# Fitting a nanobody to a histidine phosphatase family protein

A glycine sits just past the end of a helix in this target, a histidine phosphatase family protein from Alphaproteobacteria. With no side chain, it offers a binder only backbone. All structures and outcomes described here are computed, and none has been measured in an experiment.

Target sequence: MLLVRHGESAWNVVFGELRIDTGIADPELTATGREQAQSAAAQLAGQGVERLLASPYRRTLETASIIADTLGLDIEVEPLVRERCAFSCDQGSPPELLRRRWPSLDFTGLEPDWWGRRIESVDALQLRATEFIRRAALDPARERTAVVSHWGFILAATGRSVDNADIVRLPEAVPL

Starting nanobody: EVQLVESGGGLVQAGGSLRLSCVASGITLENRPTAWYRQPPGNERDWVATIGLVYLNYADSVKGRFTVSRDNAKNTLYLQMNSLEPEDTATYYCWDFNANIWGQGTLVTVSS

Modelled complex:
Amino acid sequence: MLLVRHGESAWNVVFGELRIDTGIADPELTATGREQAQSAAAQLAGQGVERLLASPYRRTLETASIIADTLGLDIEVEPLVRERCAFSCDQGSPPELLRRRWPSLDFTGLEPDWWGRRIESVDALQLRATEFIRRAALDPARERTAVVSHWGFILAATGRSVDNADIVRLPEAVPL
Amino acid sequence: EVQLVESGGGLVQAGGSLRLSCVASGITLENRPTAWYRQPPGNERDWVATIGLVYLNYADSVKGRFTVSRDNAKNTLYLQMNSLEPEDTATYYCWDFNANIWGQGTLVTVSS
Repeated sequence: MLLVRHGESAWNVVFGELRIDTGIADPELTATGREQAQSAAAQLAGQGVERLLASPYRRTLETASIIADTLGLDIEVEPLVRERCAFSCDQGSPPELLRRRWPSLDFTGLEPDWWGRRIESVDALQLRATEFIRRAALDPARERTAVVSHWGFILAATGRSVDNADIVRLPEAVPL
Repeated sequence: EVQLVESGGGLVQAGGSLRLSCVASGITLENRPTAWYRQPPGNERDWVATIGLVYLNYADSVKGRFTVSRDNAKNTLYLQMNSLEPEDTATYYCWDFNANIWGQGTLVTVSS
């Protein structure tokens, strides 16, 4: 199973604008971020990827959309691989807004505030990453699956700090 | 106070072995991701290996040669380094993910 960090996002500018009108700060990709996502799609081509999961943030869904278009895949929404909500910029978009933008995706079961209303602890992130690793170990599709996620989740799940659009392997669960 | 103290570095010939230790105080390693990083002379710190809650993960350059392990009774992280190469020459650091704390480092020199 491969993990992809989303492309560069318009973090500070988007938050500044949204602060006036809404409490929602879910930045989208920059032009550079879209180019990074295209490069990641090219790197994934020929690696036997047949299934694509994405975190519900706009930046991961946009990255996943570029990859899905290149590979001819559908996107499955996976809240478990969401970023650690530590700052206002880690607020997500409500499911009804996401459905308008991505009407072909299934957001069923996604809570209205799925990113969490409180700062997520490092320990909670570690447990969530552990849950995903254990679930992946039982998934027969794991070797043909790519997952679009975030810096914090990938660090928790692999122990590696990665750059935008980097691709790393999810480690296998072992008894410890 | 939280501290990580690395030891076991030294001079070794290529093909040799060393075992590094990282003793933790002020935190308990058993339920925490902990990693080894290394800094080659004149270069940035590179990730080497991580022991997570339910996984072991290694950099490609060390996979099959290095083994990370933990002794919970001694609150100590280990790095067993086998088949050492001159490119493994670096200061080795342990790092605790949750506390974002580094040790002081231990120097490993691999001579050809």

Numbering is sequential along each chain and follows no antibody scheme. Here, residues numbered 122 and above are the target's, and all others are the binder's.

The glycine is G159. Around it lie helical residues, including V122, Q126, I133, L155 and A156, and a tail running from P171 to L176. The starting nanobody meets this site with CDR2, parts of CDR1 and CDR3, and framework residue W47.

## 1. L56V+N57I

What happens when two adjacent CDR2 residues become β-branched?

Result: The mutant ranks far worse than the start, and its placement on the target is uncertain. L56 rests against target L176, while N57 touches P171 and hydrogen-bonds to the T158 backbone. An isoleucine side chain cannot make that bond, a plausible cost, though either edit could be responsible.

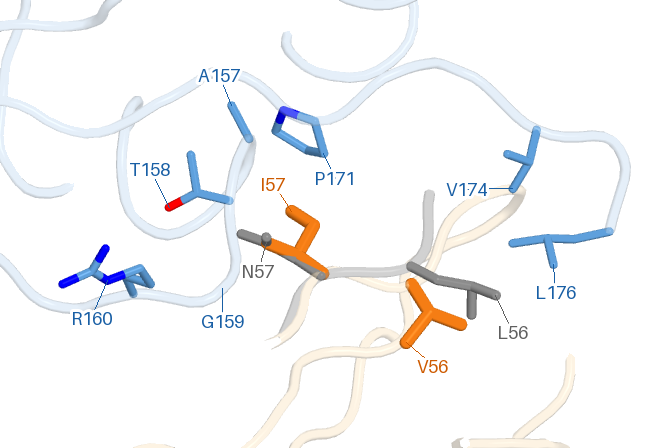
L56V+N57I laid onto the earlier pose near target T158, P171 and L176, with old side chains gray, new ones orange and target residues blue. The close-ups each come from a single predicted structure, whose polar contacts are dashed; the text goes by what most predictions agree on, which may be fewer bonds.

## 2. I51Y+V54Y

How do tyrosines compare with two aliphatic residues in CDR2?

Result: Predicted affinity falls sharply, with no reliable binding position. In the start, I51 touches target L176, and V54 lies against T130 and I133 while pairing its backbone with V174. The rings may be too bulky to fit between helix and tail.

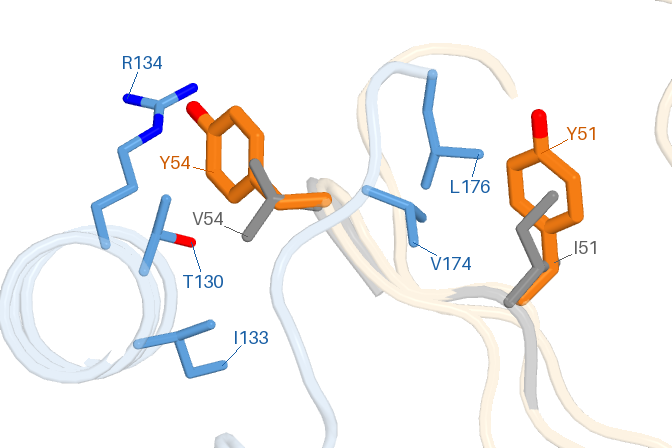
I51Y+V54Y laid onto the earlier pose beside target T130, I133, V174 and L176.

## 3. L56I+F97L

What comes of isoleucine in CDR2 together with leucine in CDR3?

Result: The mutant is predicted to bind better and becomes the running best. I56 keeps the contact with target L176. F97 spans V122, Q126, L155 and A156, whereas L97 reaches only L155, so the contacts do not explain the gain.

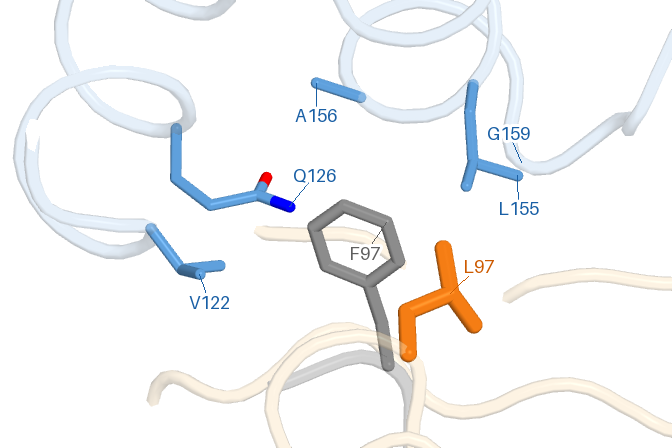
F97L among target V122, Q126, L155 and A156.

## 4. T50Y

How does an aromatic ring fare opposite the target's glycine?

Result: It comes out far behind in the prediction, without a dependable pose. In the running best, T50 sits against G159 and hydrogen-bonds to its backbone. So close an approach probably leaves no room for tyrosine.

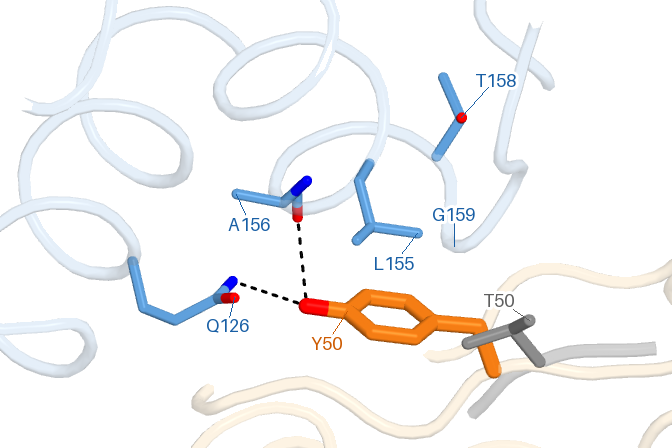
T50Y near target A156, T158 and G159.

## 5. T50N+I51V

What about more conservative edits in this stretch?

Result: The pair ranks far worse, and the model cannot settle on a complex. Asparagine is polar but shaped differently from the threonine that meets target G159, and valine shortens the side chain that reaches L176. Either mismatch could matter.

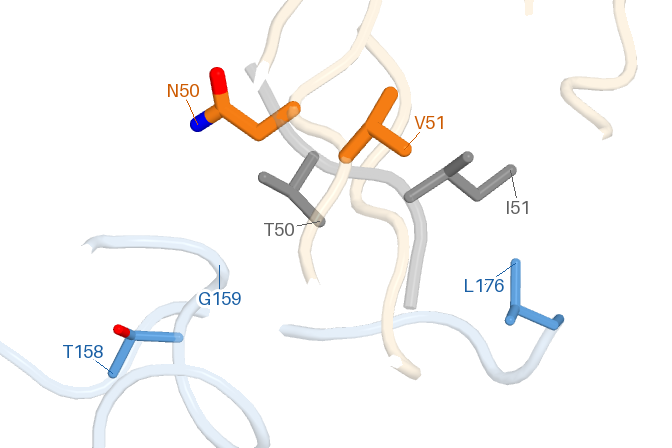
T50N+I51V beside target T158, G159 and L176.

## 6. P33N

Does it matter if the CDR1 proline becomes asparagine?

Result: Predicted affinity is about unchanged, and the edit is not kept. N33 still touches target Q126 and adds a hydrogen bond to the A156 backbone, while L97 reaches V122. However, T50 loses its bond to G159, which may offset those gains.

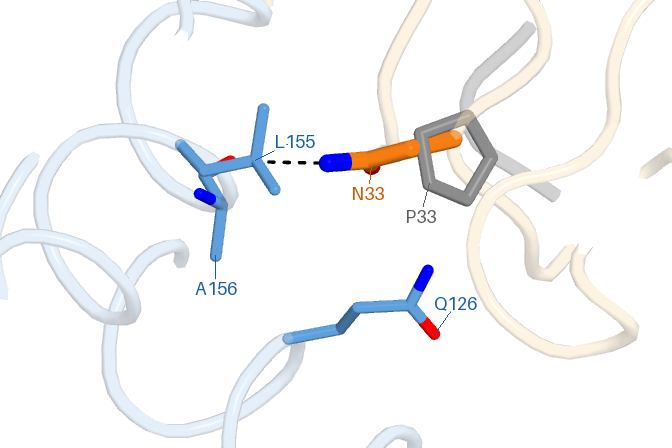
P33N beside target Q126, L155 and A156.

## 7. T50P+V54Y

How does CDR2 respond to a proline and a tyrosine?

Result: The mutant is predicted to bind far worse and cannot be placed reliably. Proline lacks threonine's hydroxyl for bonding to target G159, and tyrosine may crowd T130 and I133. Both mutants containing V54Y so far fall steeply, but neither isolates it.

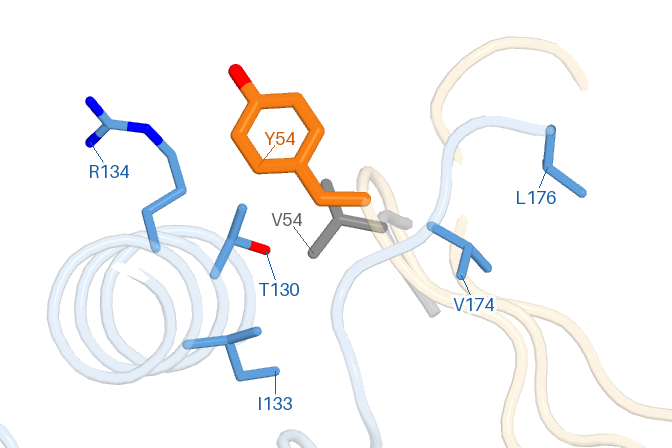
V54Y near target T130, I133, R134 and V174.

## 8. V54E

What does a negative charge do at position 54?

Result: Predicted affinity drops steeply, leaving the pose in doubt. Although target R134 is nearby, valine's role is to nestle against T130 and I133 while its backbone bonds to V174. This spot seems to suit a compact, nonpolar side chain, and partly burying a charge would be costly.

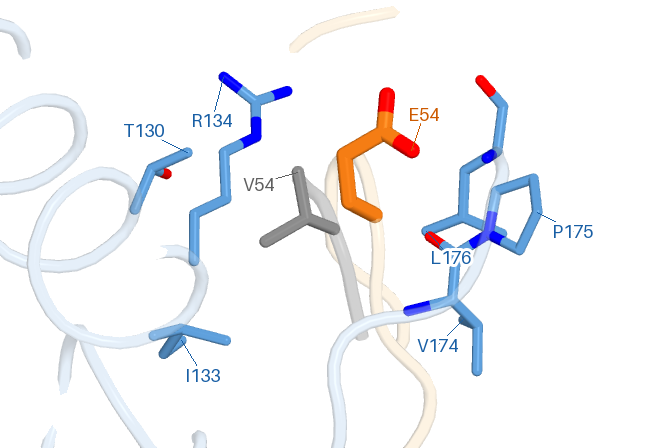
V54E laid onto the earlier pose near target T130, I133, R134 and V174.

## 9. L53Y+Y55M

What if CDR2 carries its tyrosine two positions earlier?

Result: The mutant ranks far worse, with no trustworthy placement. L53 touches target Q126. Y55 lies against I133, A157, T158 and P171 and hydrogen-bonds to the backbones of A156 and G159. Methionine has neither its ring nor its hydroxyl, a likely loss, though L53Y may contribute.

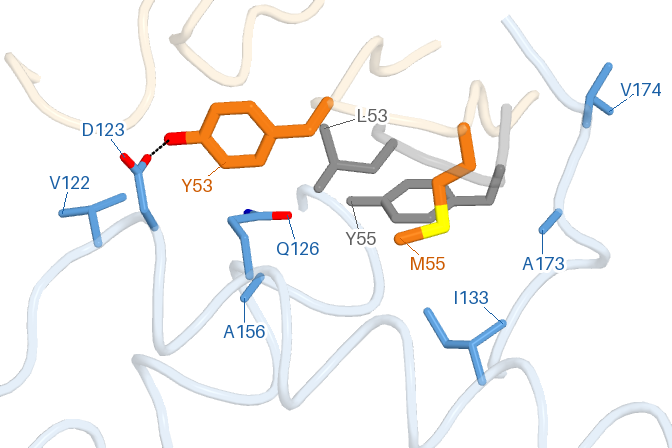
L53Y+Y55M with target Q126, I133, A156 and V174.

## 10. Y55W+N57D

How do a larger ring and an acid perform here?

Result: They come out far behind in the prediction. W55 bonds to the target's A157 backbone but gives up I133 and tyrosine's bonds to A156 and G159. D57 makes no lasting contact, and W47 and T50 lose their bonds to G159. A new salt bridge from binder R32 to target D123 apparently cannot compensate.

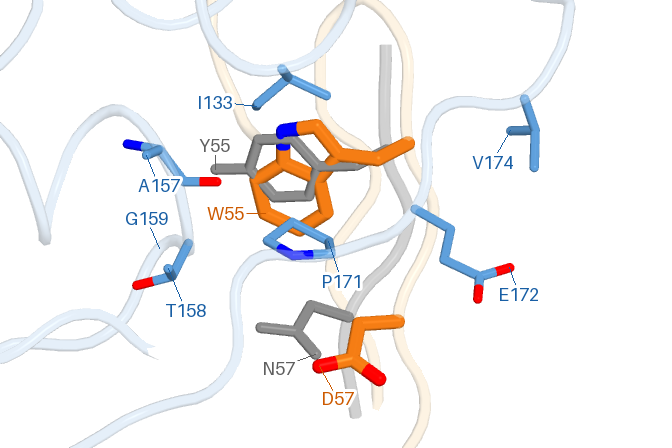
Y55W+N57D near target A157, T158, G159 and P171.

## 11. I56L

What happens when position 56 returns to leucine?

Result: The mutant ranks about level with the running best, so I56 stays. Both isomers touch target L176, which seems indifferent to their branching. This points to F97L as the source of the gain in mutant 3.

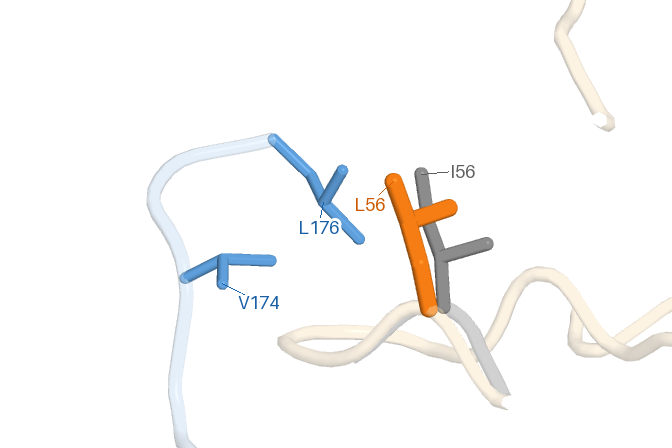
I56L beside target V174 and L176.

## 12. P33I+Y55W

How does tryptophan fare when paired with isoleucine in CDR1?

Result: Predicted affinity falls. I33 keeps target Q126 and adds A156. W55 covers the same residues as tyrosine but lacks its hydrogen bonds, and V54 loses touch with I133. W47 and T50 again lose their bonds to G159, suggesting that the larger ring disturbs the fit around the glycine.

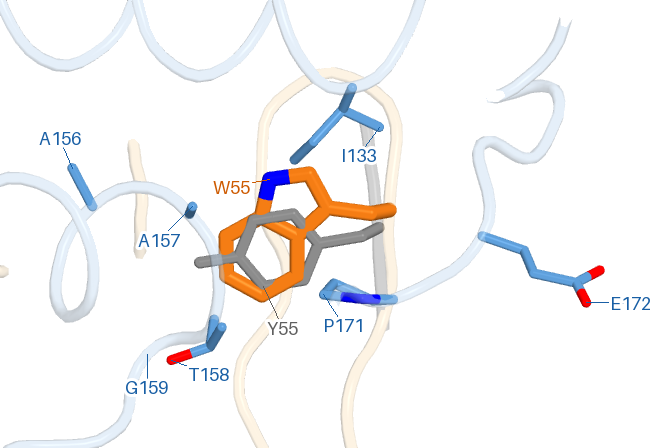
Y55W among target I133, A157, T158, G159 and P171.

## 13. L53M+L97V

What follows from trading two leucines for other hydrophobic residues?

Result: The mutant is predicted to bind worse. Where L53 rests on target Q126, M53 only grazes Q126, L127, T130 and L176. V97 retains L155, but W47 loses its bond to G159. Looser packing may be the cause, though it cannot be pinned on either edit.

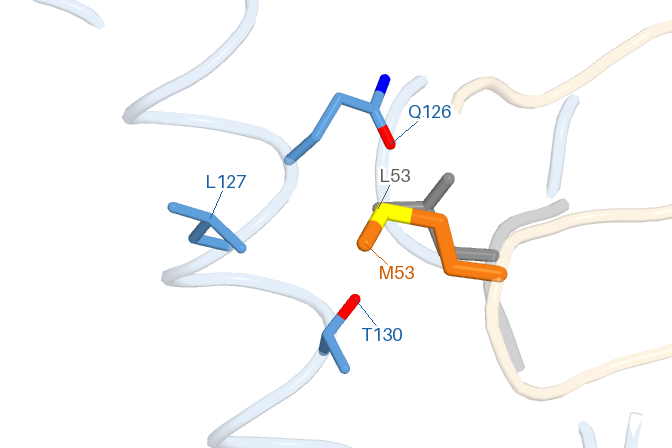
L53M beside target Q126, L127 and T130.

## 14. Y55I

How does a purely aliphatic side chain do at position 55?

Result: It ranks far worse, and no convincing pose emerges. This single edit isolates the value of Y55. Isoleucine probably cannot fill the space between target I133 and P171 as well, and it has no hydroxyl to offer A156 and G159.

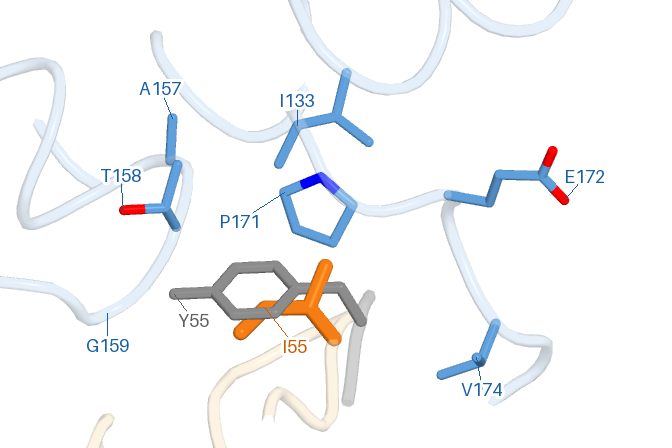
Y55I near target I133, T158, G159 and P171.

## 15. R32H+P33N

What happens when the CDR1 asparagine has histidine beside it?

Result: Predicted affinity rises, and both edits join the running best. R32 has no steady contact, and H32 only brushes target Q126. N33, however, hydrogen-bonds to Q126 and the A156 backbone, and the backbone of N31 also bonds to Q126. Y37 gains a bond to G159 and L53 reaches T130, while T50 loses its G159 bond and N98 leaves V122.

Since P33N alone is neutral, R32H appears to matter, by itself or with N33. It may help the loop settle around Q126.

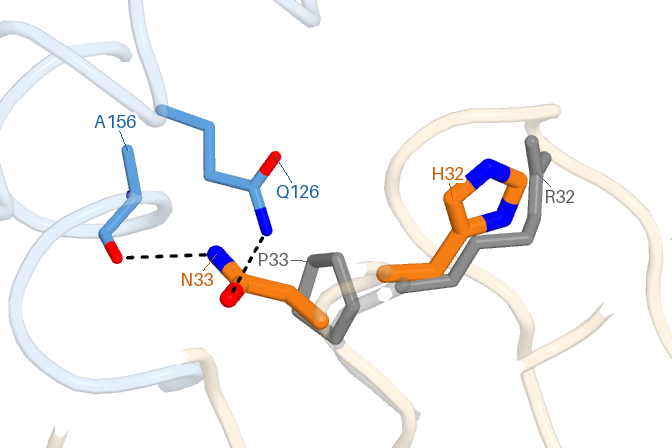
R32H+P33N beside target Q126 and A156.

## 16. L97F

With CDR1 changed, what does restoring phenylalanine do?

Result: The mutant comes out ahead in the prediction and becomes the running best. F97 extends leucine's contact with target L155 to V122 and A156, although W95 leaves L155 and Y37 loses its bond to G159. The ring may cover this hydrophobic patch better here. Yet mutants 3 and 11 favor leucine, so the preference seems to depend on CDR1, which now also engages A156.

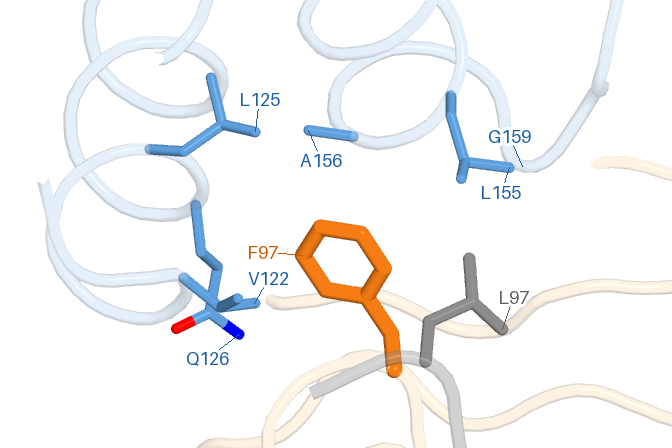
L97F among target V122, Q126, L155 and A156.

## 17. L53M+Y55I

How do these two CDR2 edits behave in the new setting?

Result: The mutant ranks worse and is set aside. M53 keeps target Q126 and T130 and adds L127, while I56 gains V174. I55 touches I133, T158 and P171 but loses A157 and the bonds to A156 and G159. As in mutant 14, the missing tyrosine is the likely cost.

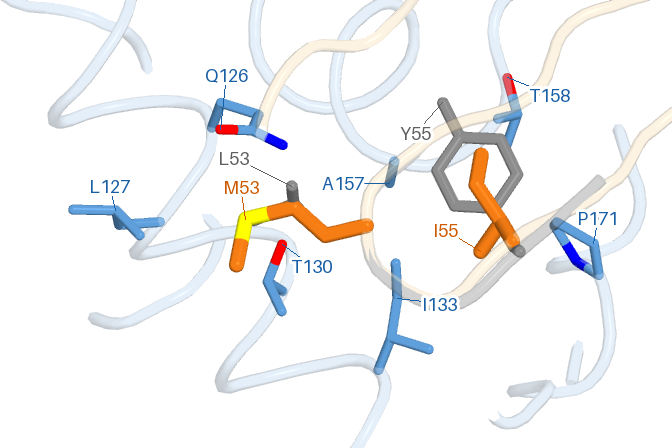
L53M+Y55I with target Q126, L127, T130, I133 and P171.

## What the target wants

The overall best is mutant 16, which differs from the start by R32H+P33N+L56I. It is predicted to bind far better than the start, with a confidently modelled interface.

Final nanobody: EVQLVESGGGLVQAGGSLRLSCVASGITLENHNTAWYRQPPGNERDWVATIGLVYINYADSVKGRFTVSRDNAKNTLYLQMNSLEPEDTATYYCWDFNANIWGQGTLVTVSS

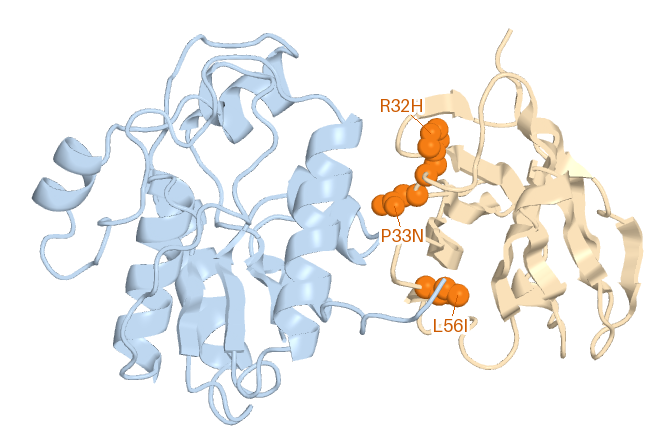
The whole final complex, with the target pale blue, the binder pale orange and the side chains that differ from the start as orange spheres.

The predictions favor a binder that hydrogen-bonds to the target's backbone from A156 to G159. Tyrosine at 55 is central, combining a ring for packing with a hydroxyl for bonding. W47, T50 and N57 support it, although W47 is untested and N57 is changed only in pairs. Compact, nonpolar V54 fits against target T130 and I133, and either leucine or isoleucine at 56 serves L176.

On the helical side, the predictions favor H32 with N33 around target Q126 and, in that setting, phenylalanine at 97 over V122, L155 and A156. They disfavor bulk at 50, a negative charge and probably a large ring at 54, and every tested mutant that gives up Y55, even when it gains contacts elsewhere.